An antibody Fv against a DUF3224 protein from Paraglaciecola

The starting design is an antibody Fv that lies across several strands and adjoining loops of its target, a DUF3224 domain-containing protein from Paraglaciecola. All structures and binding changes described here are computed predictions, not laboratory measurements.

Target sequence: MQNLTGQFQIKDWQETTQSEYEEGKRSLAKVKLEYSGDIVGTSDLQYLLSYQADGSAEFVGFETIQASVNDISGYLILRHLGQFVNGVASSQFEIIQSSIDDNLIGLKGDFTSGENGVAGYTIHLN

Starting design: VH: EVQLAESGGGLVQPGGSLRLSCAASGFTIRGYHMHWVRQVTGNGLEWVSTITAYWTTSYSDSVKGRFTVSRENAKNALFLQINGLRAGDTAVYYCARARPVRPSALDLWGRGTLVTVSS VL: DIQMTQSPSSLSASLGDRVTITCRASQTINNELNWYQQKPGKAPKLLIYGASKLQIGVPSRFSGSGSGTDFTLTISSLQPEDFATYYCQQGAEFPVLTFGQGTRLEIK

Modelled complex:
């Protein structure tokens, strides 16, 4: 019944250009996060970003969270679809794999970034 | 008009500290990578520090451990805390911006603020 | 770190001259090379990014060329406002940025 909520902190962002276009580029970012709240742990993720000339981007990616949820340790794999607009990153994601609880598989969630590299996340229980 | 303006420079003794500020007007810094670059009188330009639009920070080896970059997007401002100052830190300090699509192309610079470390 | 070496350190030229300034990187930087102009008492101004792309608002008499390790800034017909110091800068190791030592262009 209760949604899973919390925050994560960006800990590292390493980005390499994959291709360039006249007014934009495609990049691969390797990102490390630290989770708190209902999910506690660390994650590694890869985003493929399509930048526009103004510096905004659309991105897709996969994230592996090494997490504890309800005192059960394991991993989650998330698939992200998101955007970076005017300095704010947001994503709609789906849990596609879980070693923690099979009932988590298929759940959808979202995040929106805030200040200081911190974002709020919600995973919806249906 | 689109501008960056630095402040907080001055004369300081070796080992001292200053807090440099960079105020942006005419645009918002939130979506930009922000950089500090310095210029020693009679010498060229030296990159000092970066804080990205993704809130990651990086420092040149010459300042690592002594300088701290930060941004306050709500205030539209960039900051550099400079500690443990040495004679070699005497320079004009510039803030500059870059778009994430071209993160190393510094397309807007402030006018600079002078830091002088007395001997 | 990548070293950037500009040549010449200074040069004198007359109005209307064609001027070239070169920049050499100690290792390949592909096209991650930017050029800046700095007038006395002023901040640097971006002229060229990506080795050859003209920044908006920069006169078309400025052009950049090169890739890999060797790069050139060209001014096709020197104007009075072009007397300044010019810097190249690599961005291939972002966030590390490295500037050349500068080339002072003076009126003859």
């Amino acid at each position: 019944m209760q949604n899973l909520t919390g925050q994560f902190q960006i800990k590292d962002w390493q980005e390499t250009t994959q291709s360039e276009y006249e007014e934009g580029k495609r990049s691969l970012a390797k990102v490390k996060l630290e989770y708190s709240g209902d999910i506690v742990g660390t994650s590694d993720l890869q985003y493929l970003l399509s930048y526009q000339a103004d510096g905004s981007a659309e991105f897709v990616g996969f994230e592996t969270i090494q997490a504890s949820v309800n005192d059960i340790s394991g991993y989650l794999i998330l698939r992200h679809l998101g955007q970076f607009v005017n300095g704010v990153a947001s994503s709609q994601f789906e849990i596609i794999q879980s070693s923690i609880d099979d009932n988590l598989i298929g759940l959808k969630g979202d995040f929106t970034s805030g200040e200081n590299g911190v974002a709020g996340y919600t995973i919806h229980l249906n | 008009e689109v501008q960056l303006a630095e402040s907080g420079g001055g004369l300081v003794q070796p080992g001292g500290s200053l807090r440099l500020s960079c105020a942006a007007s005419g645009f918002t810094i939130r979506g930009y990578h922000m950089h500090w670059v310095r210029q020693v009188t009679g010498n060229g330009l030296e990159w000092v520090s970066t804080i990205t639009a993704y809130w990651t920070t990086s420092y040149s080896d010459s300042v690592k451990g002594r300088f701290t970059v930060s941004r306050e997007n709500a205030k539209n401002a960039l900051f550099l805390q400079i500690n443990g100052l040495r004679a070699g830190d005497t320079a004009v300090y510039y803030c500059a911006r870059a778009r994430p699509v071209r993160p190393s192309a510094l397309d807007l610079w402030g006018r600079g603020t002078l830091v002088t470390v007395s001997s | 770190d990548i070293q950037m070496t500009q040549s010449p350190s200074s040069l004198s030229a007359s109005l209307g001259d064609r001027v070239t300034i070169t920049c050499r990187a100690s290792q390949t930087i592909n096209n991650e090379l930017n050029w800046y102009q700095q007038k006395p008492g002023k901040a640097p101004k971006l002229l060229i990014y990506g080795a050859s792309k003209l920044q908006i608002g920069v006169p078309s008499r400025f052009s950049g060329s090169g890739s890999g390790t060797d790069f050139t800034l060209t001014i096709s017909s020197l104007q009075p406002e072009d007397f300044a110091t010019y810097y190249c800068q690599q961005g291939a190791e972002f966030p590390v940025l490295t500037f050349g030592q500068g080339t002072r262009l003076e009126i003859k």

Binder residues are marked HC or LC for the heavy or light chain and numbered sequentially along each; unmarked residues belong to the target. HC Y54 rests against W13 and F84 and hydrogen-bonds to Y51. Beside it, HC W55 covers E115, N116 and G117, and HC T56 meets D12 and W13. HC R30 lies along N86 and G87 and forms a salt bridge with E115. In the third heavy-chain loop, HC P100 and HC V101 both touch Y51. LC E32 sits close to the like charge of E20.

The first variant carries HC P100L/LC N31R, and owing to this pair the modelled complex weakens. The leucine keeps the contact with Y51 and extends to G55 and F84, while neighbouring HC V101 loses G55. LC N31 only grazes E20, and the arginine that replaces it finds no steady partner despite its complementary charge. These contacts do not clearly explain the decline.

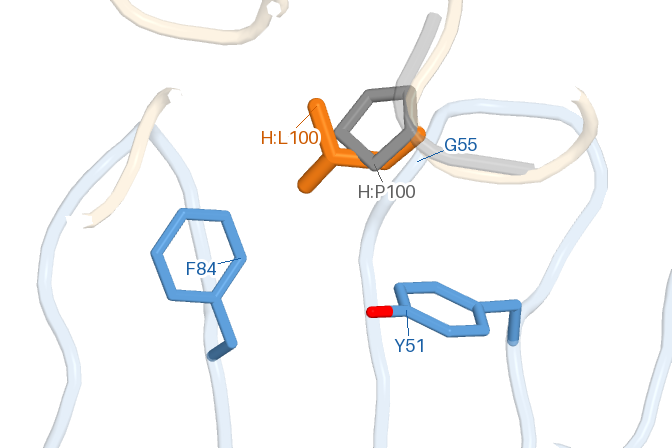
HC P100L beside Y51, G55 and F84, with the old side chain gray, the new one orange and target residues blue. Throughout, dashed lines are the polar contacts of just the one model drawn; the description keeps to bonds found in a majority of the models.

With HC G31R/Y54Q/P100V, predicted engagement of the target falls far below that of the starting design. The variant cannot be placed reliably, so its contacts are unknown. Glutamine removes the ring that lies against W13 and F84, and arginine adds bulk where glycine skirts F84, N86 and G87. Either could be costly, as could losing the proline next to Y51.

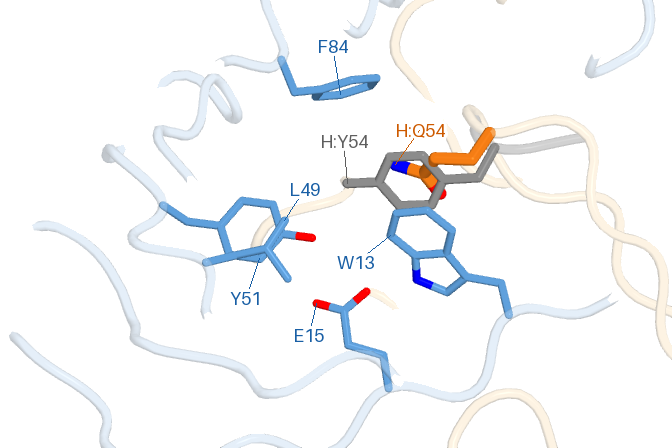
HC Y54Q shown with target residues W13, Y51 and F84.

For HC G31A/Y54L with LC A92K, the prediction is improved binding. HC L54 gives up the hydrogen bond to Y51 but reaches I10 and A89 as well as W13 and F84, a nonpolar patch that plausibly suits a branched hydrocarbon. HC A31 settles against N86, and LC K92 brushes E15 and T16, where alanine has no stable contact. Nearby, HC T56 gains I10 and LC E32 gains a hydrogen bond to T17. This variant cannot apportion the credit, and all three substitutions are carried forward.

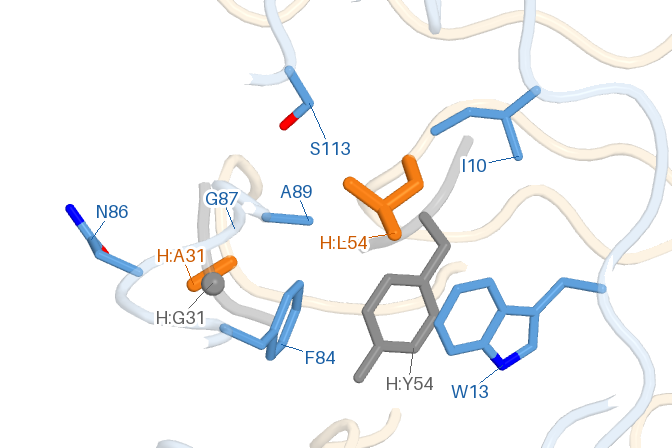
HC Y54L/G31A among target residues I10, W13, F84, N86 and A89.

HC R30L/LC N31L is predicted to be looser than the best design so far. HC R30 loses its salt bridge to E115, and LC N31 loses the hydrogen bond it now makes to E20. Both leucines merely skim the surface. Hydrocarbon is probably a poor exchange for a polar group facing a carboxylate, although the two effects cannot be separated.

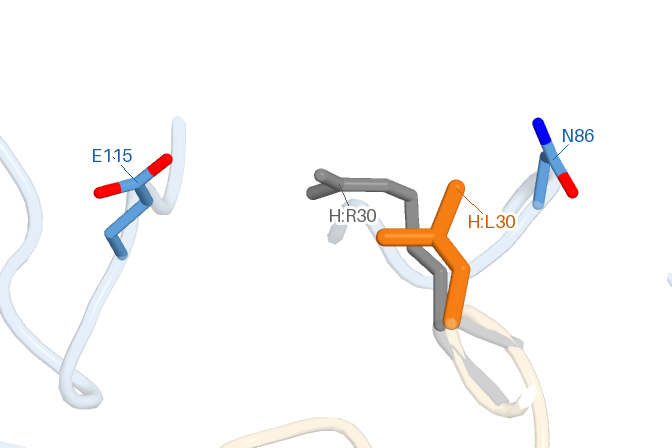
HC R30L near target residues N86 and E115.

Owing to HC R30T/A31G with LC F94L, the computed complex weakens greatly. The threonine touches N86 but offers no charge to E115, and the glycine lacks the methyl group that meets N86. LC F94 lies against W13 and E15 and shares a backbone hydrogen bond with E15, whereas leucine makes only glancing contact. A side chain may thus matter partly by holding its backbone in position.

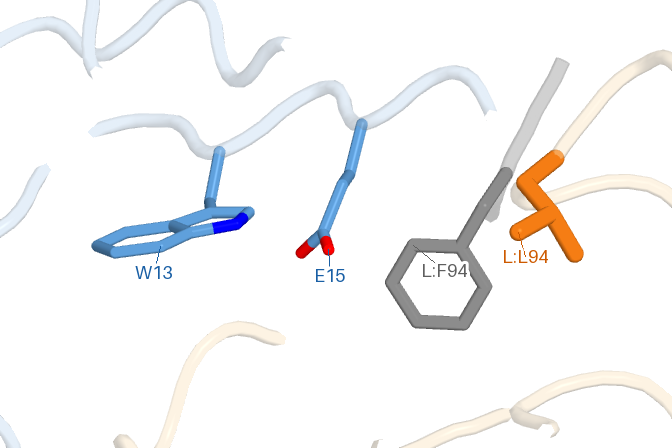
LC F94L beside target residues W13 and E15.

With LC F94Y/P95Y, modelled engagement wanes. LC Y94 stays against E15 but loses W13 and the backbone hydrogen bond, while LC Y95 remains as marginal as the proline. HC L54 also slips off I10 and A89. Proline restricts the backbone, so its removal may unsettle the loop and the seating of the Fv.

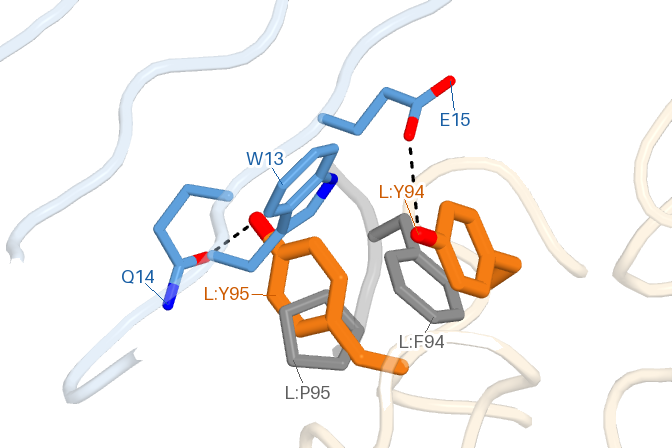
LC F94Y/P95Y alongside target residues W13, Q14 and E15.

For HC R30K/L54F with LC F94W, the prediction is essentially unaltered binding. The lysine touches G87 without bridging to E115, the phenylalanine keeps W13 and F84 but not I10 or A89, and the tryptophan has no lasting contact. The Fv shifts, bringing HC P100 onto Y51 and HC V101 onto G24. The new pose may compensate, but the contacts do not show why so many losses are tolerated. The variant is not kept.

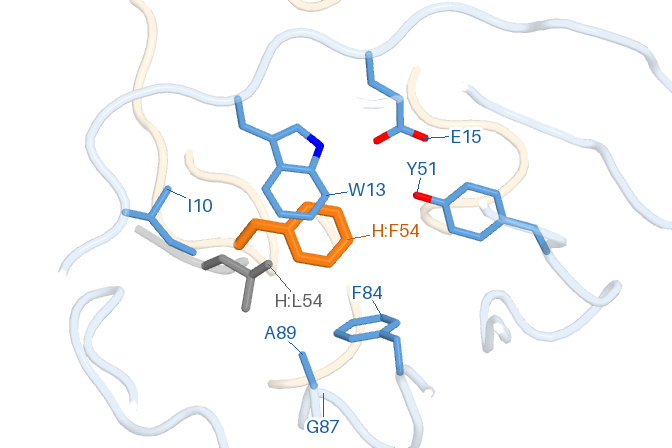
HC L54F among target residues I10, W13, F84 and A89.

HC L54G/R102S/P103K is expected to be far looser than the best design so far. No dependable pose emerges. The original HC R102 and HC P103 only graze K25, whereas glycine removes the whole side chain that contacts I10, W13, F84 and A89. Uncovering that patch is a likely cause, though a changed third loop could contribute.

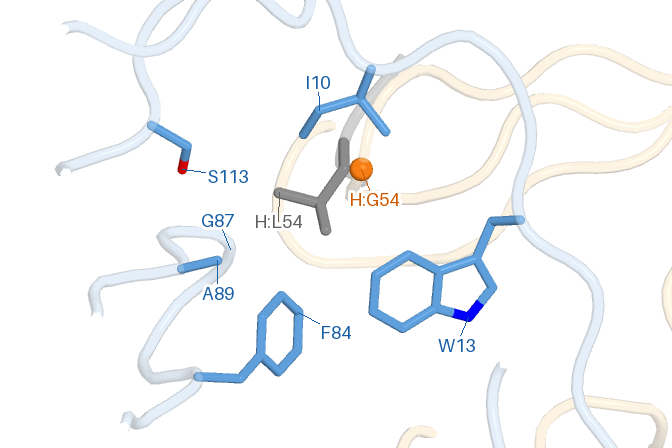
HC L54G, laid onto the earlier design's pose, with I10, W13, F84 and A89.

Owing to HC P100I/P103N with LC F94N, the predicted complex weakens sharply. The isoleucine meets Y51 as well as F84 and adds a backbone hydrogen bond to K25, while HC N103 just reaches E20. LC N94, however, loses the phenylalanine's hold on W13 and E15, and HC L54 leaves I10 and A89. The local gains appear too small to offset these losses.

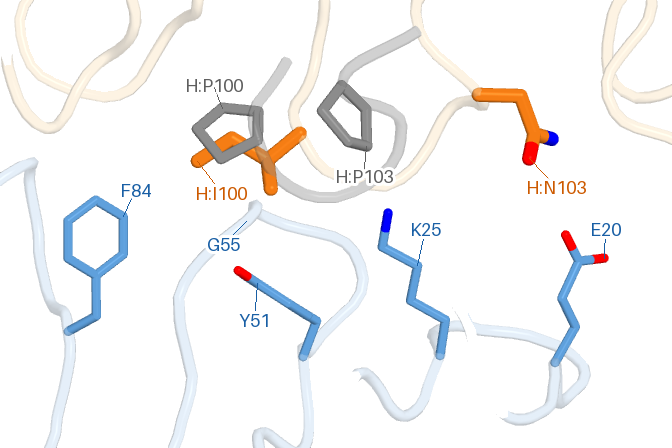
HC P100I/P103N with target residues E20, K25, Y51 and F84.

With HC R102P/LC N30L, computed engagement intensifies. An arginine that hovers by the like-charged K25 becomes a proline resting on Y51, and a disengaged asparagine becomes a leucine resting on T17. Proline pairs well with aromatic rings, and leucine can use threonine's methyl group. LC N31 and LC E32 also close in on E20 and T17 respectively, while HC V101 moves from K25 to A53. Either substitution may drive the gain, and both are carried forward.

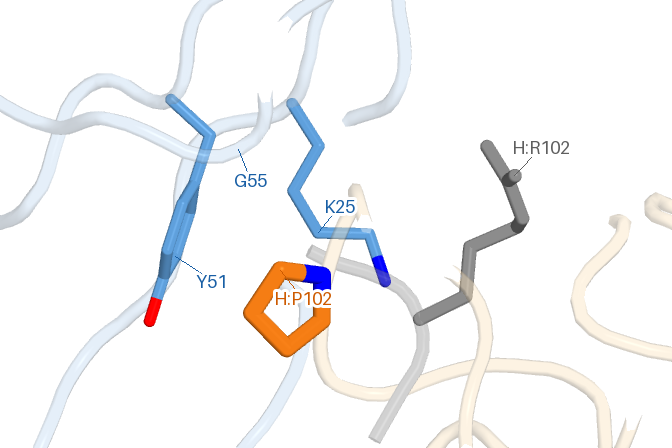
HC R102P beside target residues K25, Y51 and G55.

For LC F94Y alone, predicted binding is about the same, and phenylalanine stays. Both rings lie against E15 and preserve the backbone hydrogen bond to it, so the hydroxyl seems immaterial. This points to LC P95Y as the liability in the earlier pair, although the surrounding design has since changed.

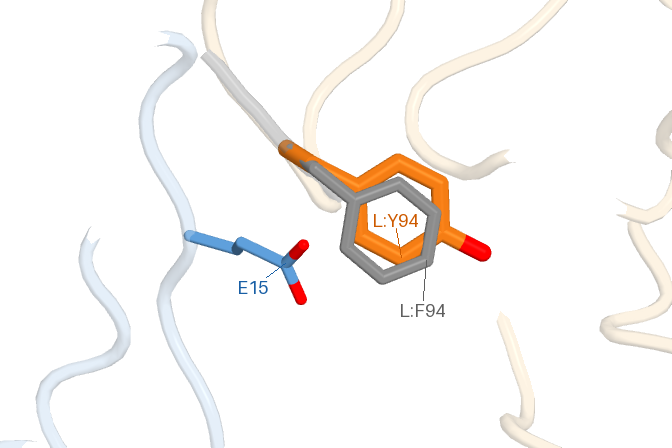
LC F94Y next to target residue E15.

HC P100N/P103N is predicted to be indistinguishable from the best design so far. Marginal contacts become definite ones, with HC N100 against G55 and HC N103 hydrogen-bonded to K25. Between them, however, HC V101 loses A53 and HC P102 loses Y51. The exchange appears to balance, and the prolines are retained.

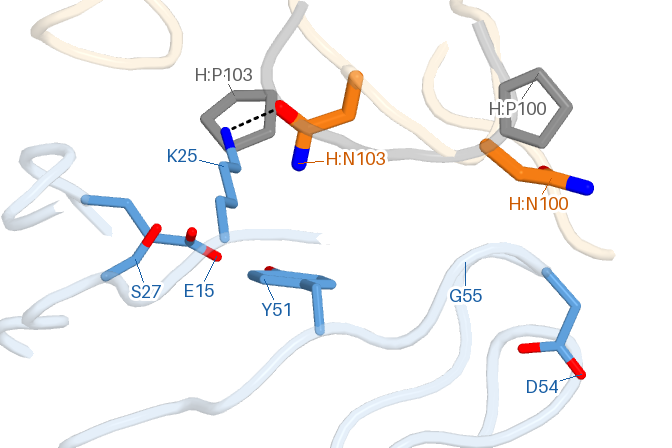
HC P100N/P103N near target residues K25, Y51 and G55.

Owing to HC L54I/LC G91P, the modelled complex weakens severely. Isoleucine, which branches closer to the backbone than leucine, holds I10 and W13 but misses F84 and A89. The proline loses glycine's faint contact with T17 and may strain its loop, although LC K92 gains a hydrogen bond to the T17 backbone. Either change of shape could be responsible.

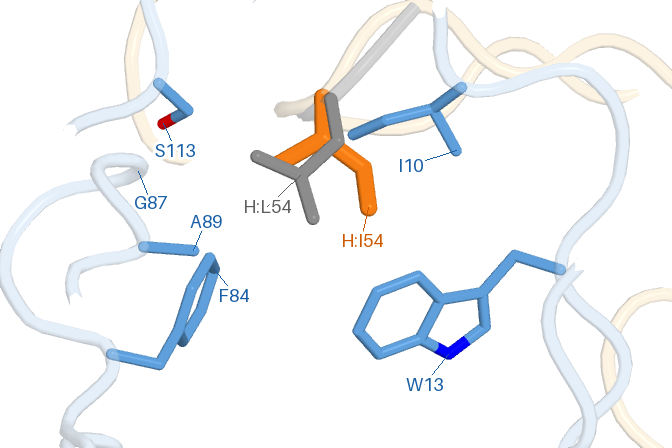
HC L54I among target residues I10, W13, F84 and A89.

With LC L30M, predicted engagement persists much as before. Methionine keeps T17 and stretches on to Q18, but the added contact brings no evident benefit. Either nonpolar side chain seems adequate here, and leucine remains.

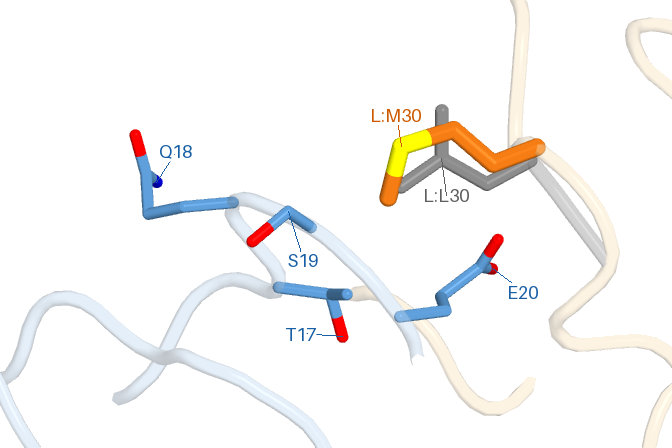
LC L30M alongside target residues T17 and Q18.

For HC V101P, the computed result is improved binding. The valine touches A53, whereas the proline lies against Y51. As the only substitution, it earns the credit and is carried forward. Its ring probably suits the aromatic side chain, and an unbroken run of prolines from HC P100 to HC P103 may hold the loop in a shape that fits.

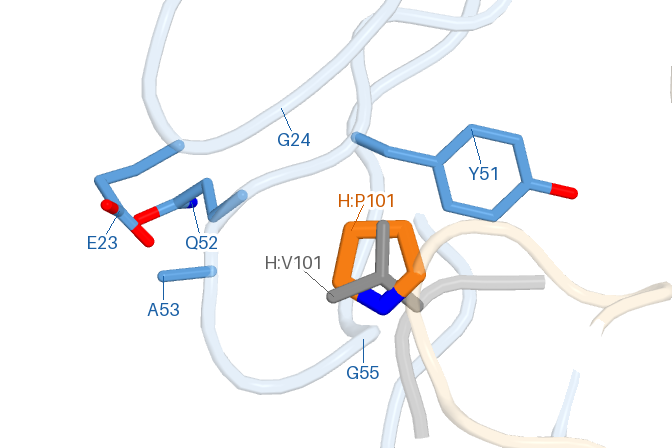
HC V101P near target residues Y51, A53 and G55.

HC P100G/LC E32N is expected to be looser than the best design so far. Asparagine replaces the like-charge approach to E20 with a side-chain hydrogen bond, but forfeits the glutamate's salt bridge to K25 and hydrogen bond to T17. LC L30 also leaves T17. Glycine gives up only slight contacts, yet may make its loop more flexible. Relieving the apparent repulsion may cost more than it saves, though the pair leaves this unresolved.

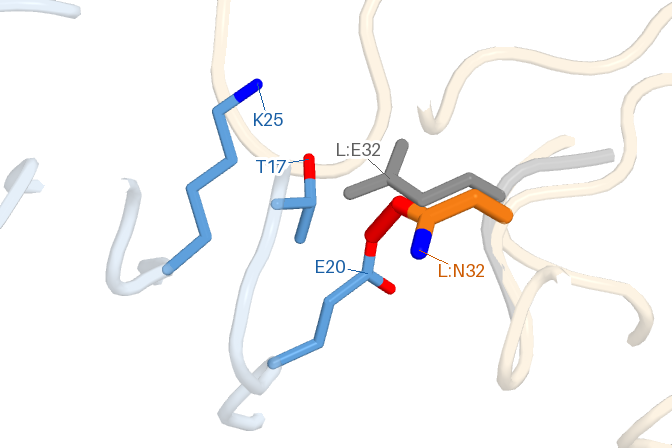
LC E32N with target residues T17, E20 and K25.

Owing to HC L54Y, which restores the starting residue, the predicted complex weakens. Tyrosine touches I10, W13 and F84 but loses A89, and its original hydrogen bond to Y51 does not return. This isolates leucine's advantage over tyrosine, probably a closer fit to the nonpolar patch, and leucine stays.

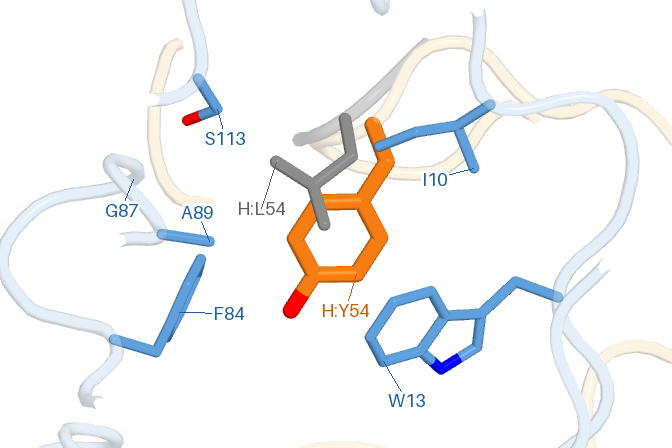
HC L54Y among target residues I10, W13, F84 and A89.

The best design overall combines HC G31A/Y54L/V101P/R102P with LC N30L/A92K. It is predicted to bind far better than the starting design, with a confidently modelled interface.

Final design: VH: EVQLAESGGGLVQPGGSLRLSCAASGFTIRAYHMHWVRQVTGNGLEWVSTITALWTTSYSDSVKGRFTVSRENAKNALFLQINGLRAGDTAVYYCARARPPPPSALDLWGRGTLVTVSS VL: DIQMTQSPSSLSASLGDRVTITCRASQTILNELNWYQQKPGKAPKLLIYGASKLQIGVPSRFSGSGSGTDFTLTISSLQPEDFATYYCQQGKEFPVLTFGQGTRLEIK

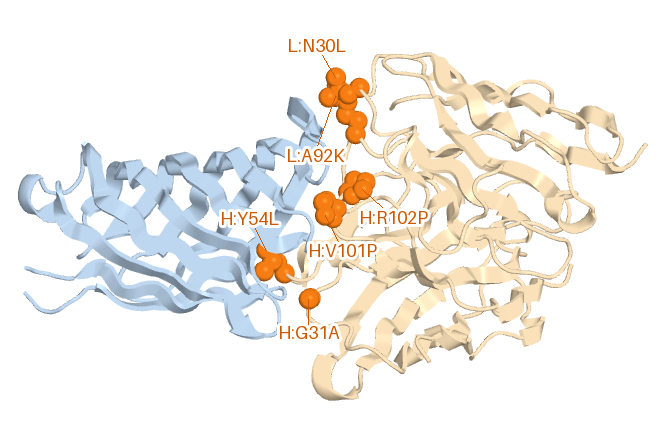
The whole final complex, with the target pale blue, the binder pale orange and side chains that differ from the start as orange spheres.

Against this target, the predictions favor fitted nonpolar contacts from the heavy chain. Leucine at HC 54 spans I10, W13, F84 and A89, and proline at HC 101 meets Y51 from a proline-rich loop; these two choices are supported by single substitutions. Around them, HC R30 pairs with E115 and a small HC A31 meets N86. HC W55 and HC T56 extend the contact surface but are untested.

From the light chain, the predictions favor hydrogen bonds along the stretch from E15 to E20. LC K92 and LC F94 pair backbone to backbone with T17 and E15, polar LC N31 bonds to E20, and acidic LC E32 links T17 and K25. Leucine or methionine serves at LC 30, and phenylalanine or tyrosine at LC 94.

The predictions disfavor tyrosine at HC 54. On the less certain evidence of combined substitutions, they also disfavor glycine, glutamine or isoleucine there, leucine or asparagine at LC 94, leucines in place of the partners of E115 and E20, and replacement of LC G91, LC P95 or LC E32. Added contacts tend to bring little predicted benefit when they displace those of neighbouring residues.